Student: The target is an ABM domain-containing protein, with this sequence: MAVKAYLEITMQIPAENRKAAAKVYSDYRKPFLETIPGAESKALLVRDEDVQVLHGFDSIEHAEDYLKSEMFTKHVFPCLKPTWTADPEVRIFSVVG

The binder is a nanobody, which starts as: EVQLVESGGGLVQPGGSLRLSCAASGFKIFTNMISWVRQAPGKGLEWIGRILLADDTKYNPSLESLVTISRDNSKNTLYLQMNSLRAEDTATYYCARSRSLRSGNIGRMDYWGQGTTVTVSS

Co-folded model of the target and the binder:
């Protein structure tokens, strides 16, 4: 399946909270790929300034549906919230070309 | 084109309640951080609160007991419920889309509505 959309969730996570955030990512990576409609890929991107979860979807609609899903709203988001120091940045992109 | 249009302002008695609406077009409110901000006559802008993913809300602590932010994604509309209104709540109320990662940073908002005026008077 081809990725047609990317969902980027970028978070300001201080060093002392990075291990906890990585665990949330690790715990939900396989369930995300296996059960979320349209899910194609998931990566954890790290730099000194911030942390990003990059999600690949087969459509923008499926990326938007994930943000409303039980997995995200009741599990992933609440588990990540204690790890960040500022509101996350959310962007959805269409793949062109 | 991106637009934010506030409505629901008017004259209300002290102690009264009012619900403001902010209709968005050109983008989807549930994937954006949208704030309510107000400006009393002769005063600076005051951040009221914002709504984010998973209906997560955050409020200015000084206003937290008086306001509730909600949204209806099917109508692409944001709401501000205000209760127990006082004369000091007289202001023009705006909704604004944030381009920034931080709540309450008024200087990082990229689209603003024209505002709706609330007057609290006997």

Where do they meet?

Tutor: The site spans the target's helical residues between E64 and K81, a loop around D87, and the strand that follows. Numbering runs sequentially along each chain, with no antibody scheme. All structures and binding effects here are predictions, and experiments might show otherwise.

Student: Binder K28 forms a salt bridge with target E64. What does K to M at position 28 do?

Tutor: Predicted affinity falls sharply, and no reliable binding pose emerges. Methionine is long but uncharged, so the lost attraction to E64 is the likely cause.

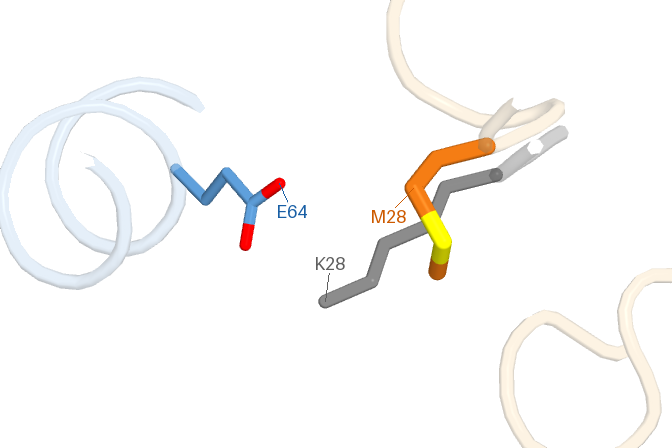
K to M at position 28 near target E64, with the old side chain gray, the new one orange and target residues blue. Only one of the repeated predictions is pictured each time, with dashes for its possible hydrogen bonds; the discussion ignores those that don't recur across predictions.

Student: And K to R at position 28, facing the same glutamate?

Tutor: That is predicted to be tolerated. Arginine only grazes E64, suggesting that a nearby positive charge matters more than the exact bridge. Without a gain, a mutation is not kept, so K28 stays.

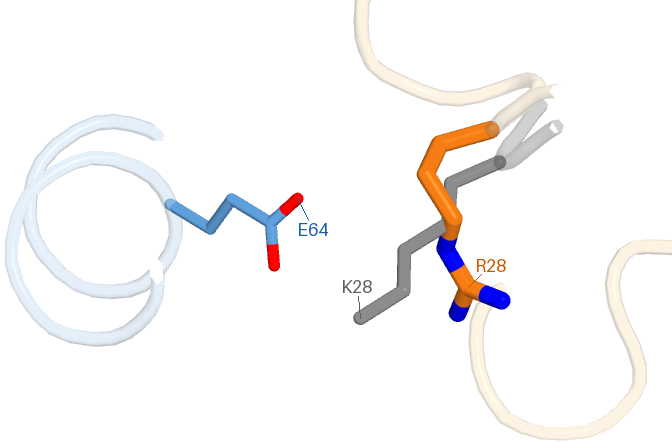
K to R at position 28, near target E64.

Student: Binder F30 rests against target E64 and K68, and binder L52 against D87 and P88. What about F to Y at position 30 with L to R at position 52?

Tutor: The modelled interaction gets much weaker, with no dependable pose. The added hydroxyl or the long charged side chain might disrupt packing, but their effects cannot be separated.

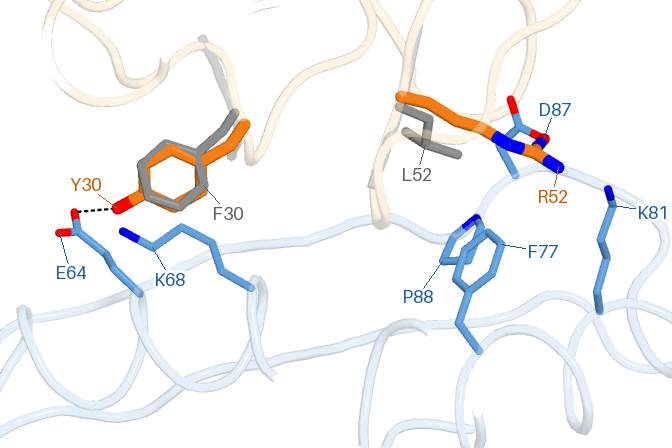
F to Y at position 30 and L to R at position 52, with target E64, K68, D87 and P88.

Student: Binder L101 touches target Q12 and E89, and makes a backbone-to-backbone hydrogen bond with D87. How does L to V at position 101 fare?

Tutor: Predicted affinity holds steady. Valine only brushes D87 and E89, so leucine's contacts seem to bring little net benefit.

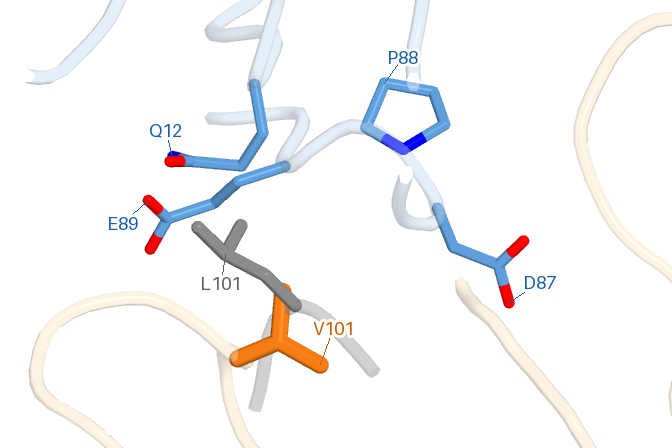
L to V at position 101, with target Q12, D87 and E89.

Student: What about replacing that same leucine through L to G at position 101?

Tutor: Predicted affinity rises, making this the best design so far. The side-chain contacts go, but the backbone bond to target D87 remains. Glycine's flexibility may let the loop form it with less strain.

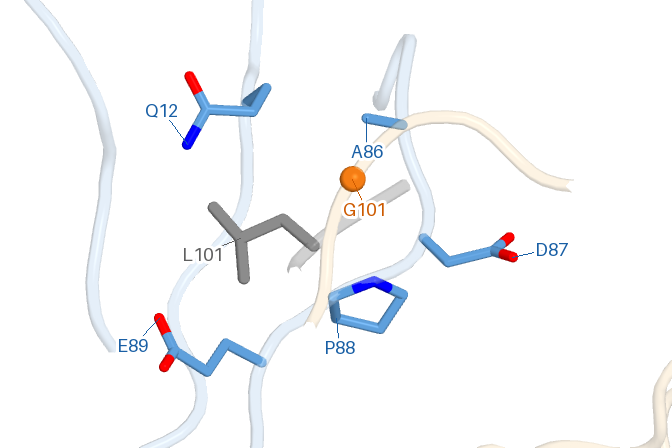
L to G at position 101, with target Q12, D87 and E89.

Student: Binder I34 has no lasting contact with the target. What does I to M at position 34 do?

Tutor: The modelled interaction is essentially unchanged. Methionine also stays out of the interface, which probably explains why.

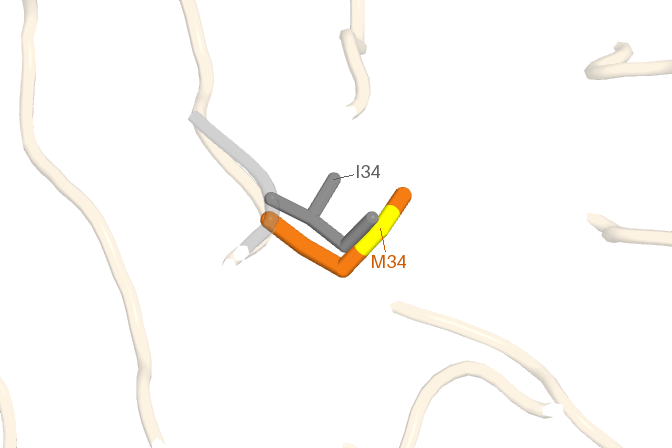
I to M at position 34, with no target residue close enough to draw.

Student: Binder K28 pairs with target E64, while binder A54 sits against T73 and F77. What about K to N at position 28 with A to Q at position 54?

Tutor: The pair is predicted to be very damaging, and the binder's placement becomes uncertain. Asparagine lacks the charge and glutamine may crowd the helix; either could be responsible.

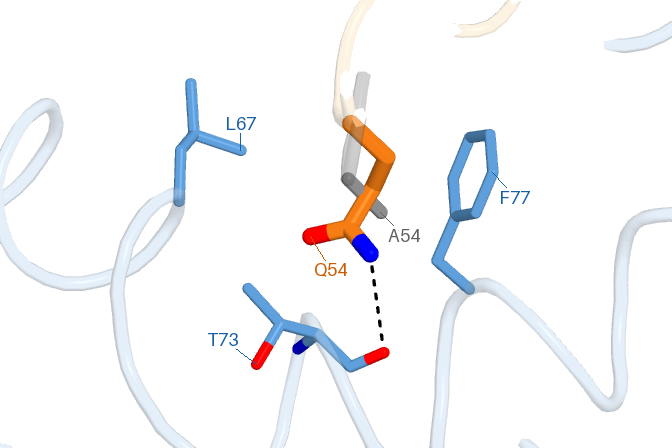
A to Q at position 54, with target L67, T73 and F77.

Student: At those same contacts, what about K to H at position 28 with A to Y at position 54?

Tutor: Predicted affinity falls steeply, again without a trustworthy pose. Histidine is mostly neutral and tyrosine is bulky, so the same two problems may apply.

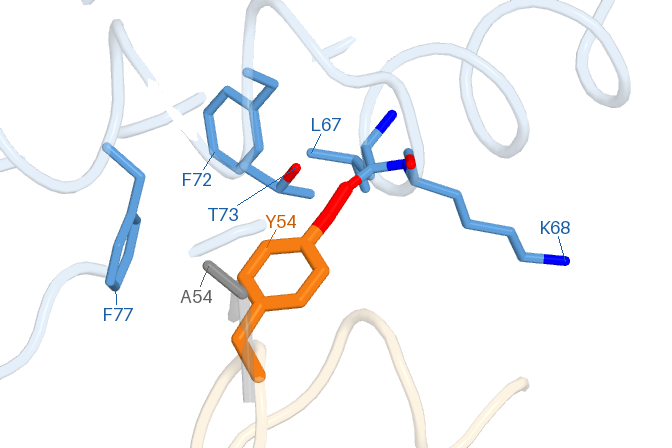
A to Y at position 54, with target F72, T73 and F77.

Student: Binder L53 lies on target L67, F72, F77 and V90. What happens with L to I at position 53?

Tutor: Predicted affinity hardly moves. Both this residue and binder T31 lose touch with L67, but isoleucine keeps the other three contacts, apparently covering enough of this hydrophobic patch.

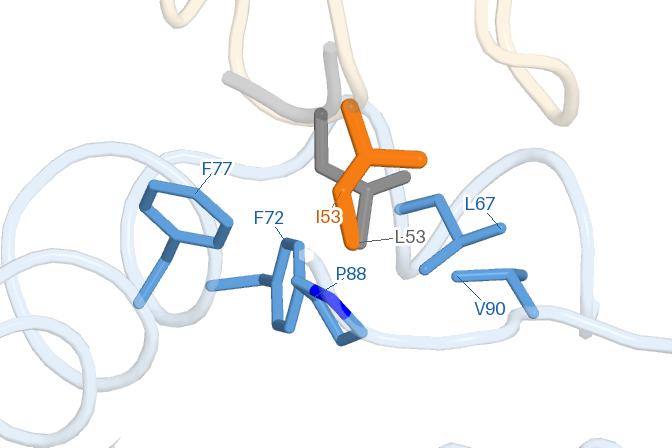
L to I at position 53, with target L67, F72, F77 and V90.

Student: Binder R102 just skims target A86. What about R to E at position 102?

Tutor: The charge reversal is predicted to be tolerated. Glutamate finds no stable partner, and binder T31 loses target L67. Position 102 seems peripheral.

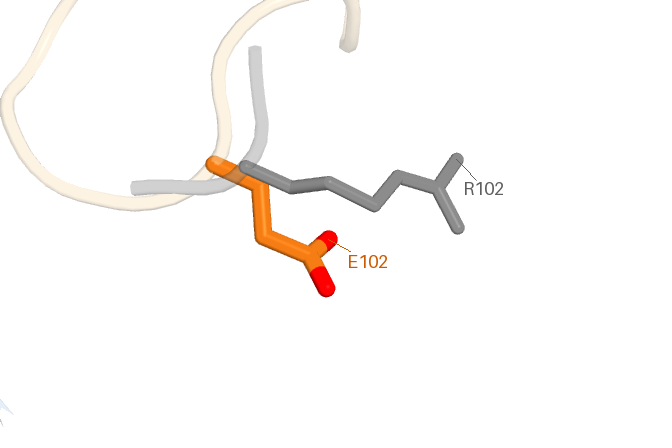
R to E at position 102, with no target residue near enough to show.

Student: Binder D56 touches target F77 and forms a salt bridge with K81, while binder G101 bonds to D87. What about D to W at position 56 with G to E at position 101?

Tutor: The modelled interaction gets far weaker. Tryptophan meets target F77, K81 and W84, and binder K58 gains a salt bridge with D87. However, the K81 bridge is gone and the new glutamate sits near target E89. Lost attraction, added repulsion or both may outweigh the gains.

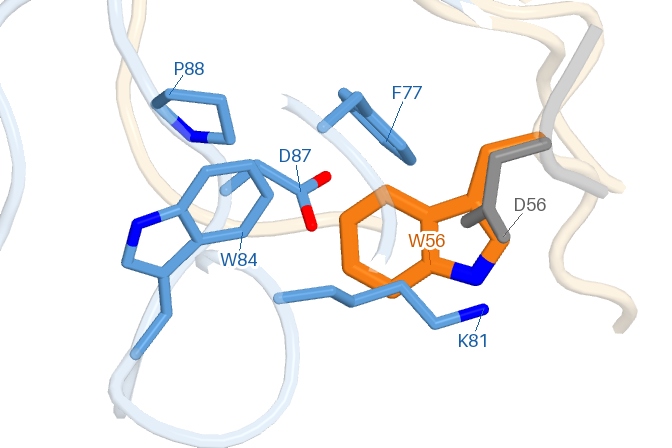
D to W at position 56, with target F77, K81 and W84.

Student: Binder T31 leans on target L67. How does T to I at position 31 do?

Tutor: Predicted affinity stays level. Isoleucine touches target E64 and V90 instead, while binder G101 loses its bond to D87, so gains and losses may cancel.

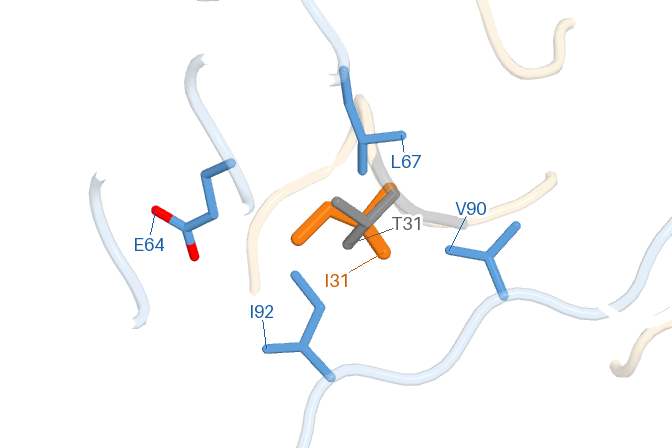
T to I at position 31, with target E64, L67 and V90.

Student: Back at the aspartate beside target F77 and K81, what does D to L at position 56 do?

Tutor: It is predicted to be severely damaging, leaving no convincing pose. Leucine is roughly similar in size but cannot pair with K81, which suggests that the charge matters.

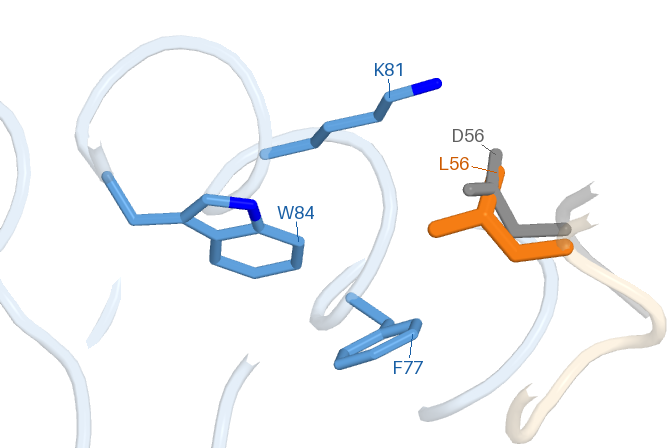
D to L at position 56, with target F77, K81 and W84.

Student: Binder M33 contacts target D87. What about M to I at position 33?

Tutor: The modelled interaction gets stronger, so I33 joins G101 in the best design so far. It still touches D87, while binder T31 shifts from target L67 to V90. The stiffer, branched side chain may seat the loop better.

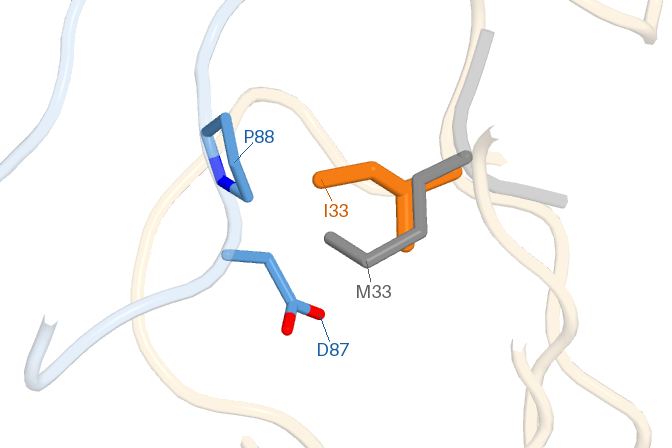
M to I at position 33, with target D87 and P88.

Student: Binder G101 has just its backbone bond to target D87. With I33 present, what does G to L at position 101 do?

Tutor: Predicted affinity falls. Leucine keeps that bond and regains target Q12, but binder T31 loses target V90. This again fits a loop that benefits from glycine's freedom.

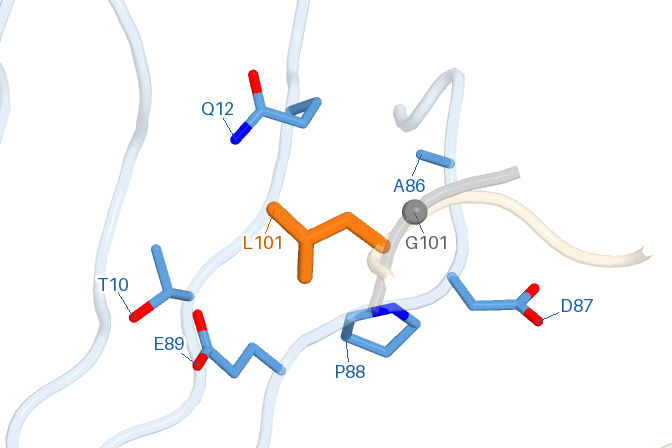
G to L at position 101, with target Q12, D87 and E89.

Student: Binder F30 now lies against target E64, L67 and K68. What about F to L at position 30?

Tutor: That is predicted to be advantageous, and it is carried forward. Leucine keeps those contacts, and binder T31 gains target I92. A smaller hydrophobic group may fit the helix more comfortably.

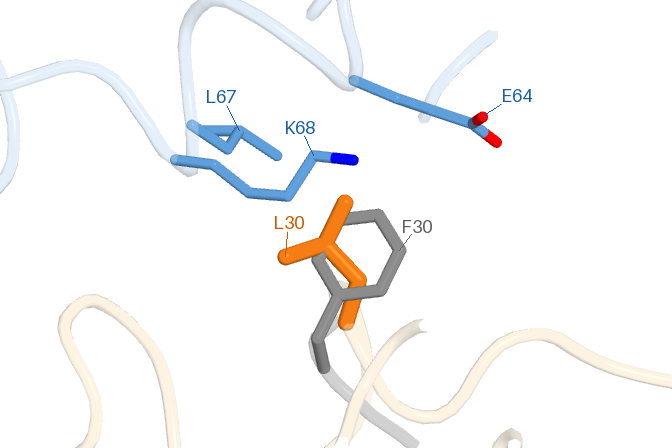
F to L at position 30, with target E64, L67 and K68.

Student: Binder A54 still meets target T73 and F77. What does A to G at position 54 do?

Tutor: Predicted affinity falls a long way. Glycine loses F77 and scarcely reaches T73, so alanine's methyl group probably fills a small space, and may also steady the loop.

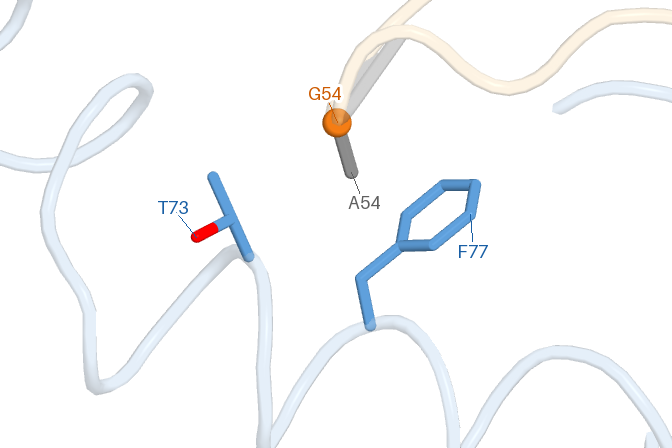
A to G at position 54, with target T73 and F77.

Student: Binder S100 touches target E89, while binder G104 has no regular partner. What about S to G at position 100 with G to D at position 104?

Tutor: The modelled interaction gets stronger, and both mutations are kept. G100 lightly brushes target D87 and P88, and D104 makes no persistent contact. These contacts don't explain the gain, and neither mutation can be credited alone.

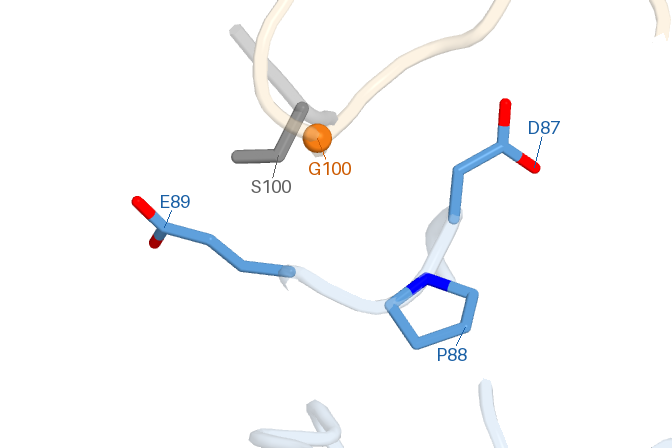
S to G at position 100, with target D87, P88 and E89.

Student: For the alanine against target T73 and F77, what about A to T at position 54?

Tutor: Predicted affinity falls, so alanine stays. Threonine keeps both contacts and adds target F72, but its branched, polar side chain may suit this snug, largely hydrophobic spot poorly.

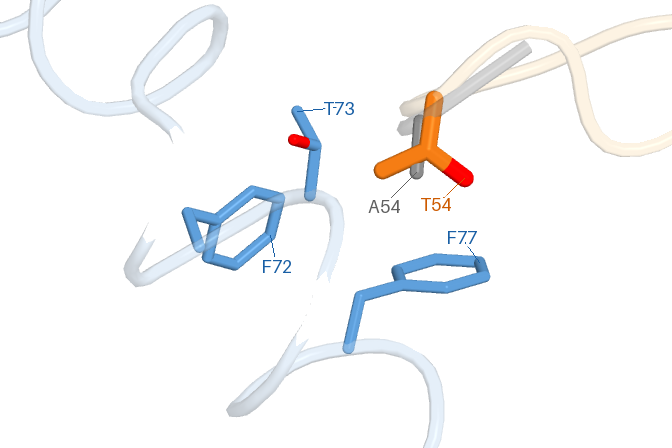
A to T at position 54, with target F72, T73 and F77.

Student: Which variant comes out best overall?

Tutor: The one carrying L30, I33, G100, G101 and D104. Its predicted affinity is far above the start's, and its interface is modelled with confidence. Its sequence is: EVQLVESGGGLVQPGGSLRLSCAASGFKILTNIISWVRQAPGKGLEWIGRILLADDTKYNPSLESLVTISRDNSKNTLYLQMNSLRAEDTATYYCARSRGGRSDNIGRMDYWGQGTTVTVSS

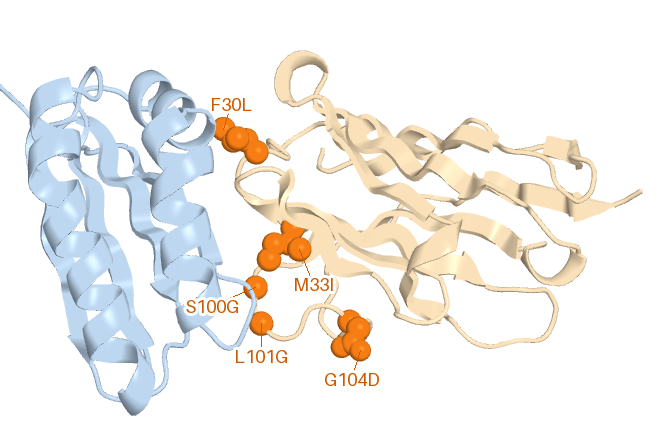
The whole final complex, with the target pale blue, the binder pale orange and side chains that differ from the start as orange spheres.

Student: What does this target want from a binder?

Tutor: The predictions favor matched charges around a hydrophobic center. That means a positive side chain at binder position 28 for target E64, and aspartate at 56 for target K81. Between them, they favor leucine at 30 against the helix, leucine or isoleucine at 53 on target F72, F77 and V90, and alanine at 54.

Around target D87, they favor isoleucine at 33 and glycine at 101, which bonds through its backbone. Binder R50 adds a salt bridge there, S103 a hydrogen bond and L52 packing, though no variant tests these individually. Binder G100 and D104 are favored as a pair.

They argue against removing the charge at 28 or 56, shrinking or enlarging the alanine at 54, restoring leucine at 101 and, less certainly, placing an acid beside target E89. Extra contacts alone do not ensure higher predicted affinity.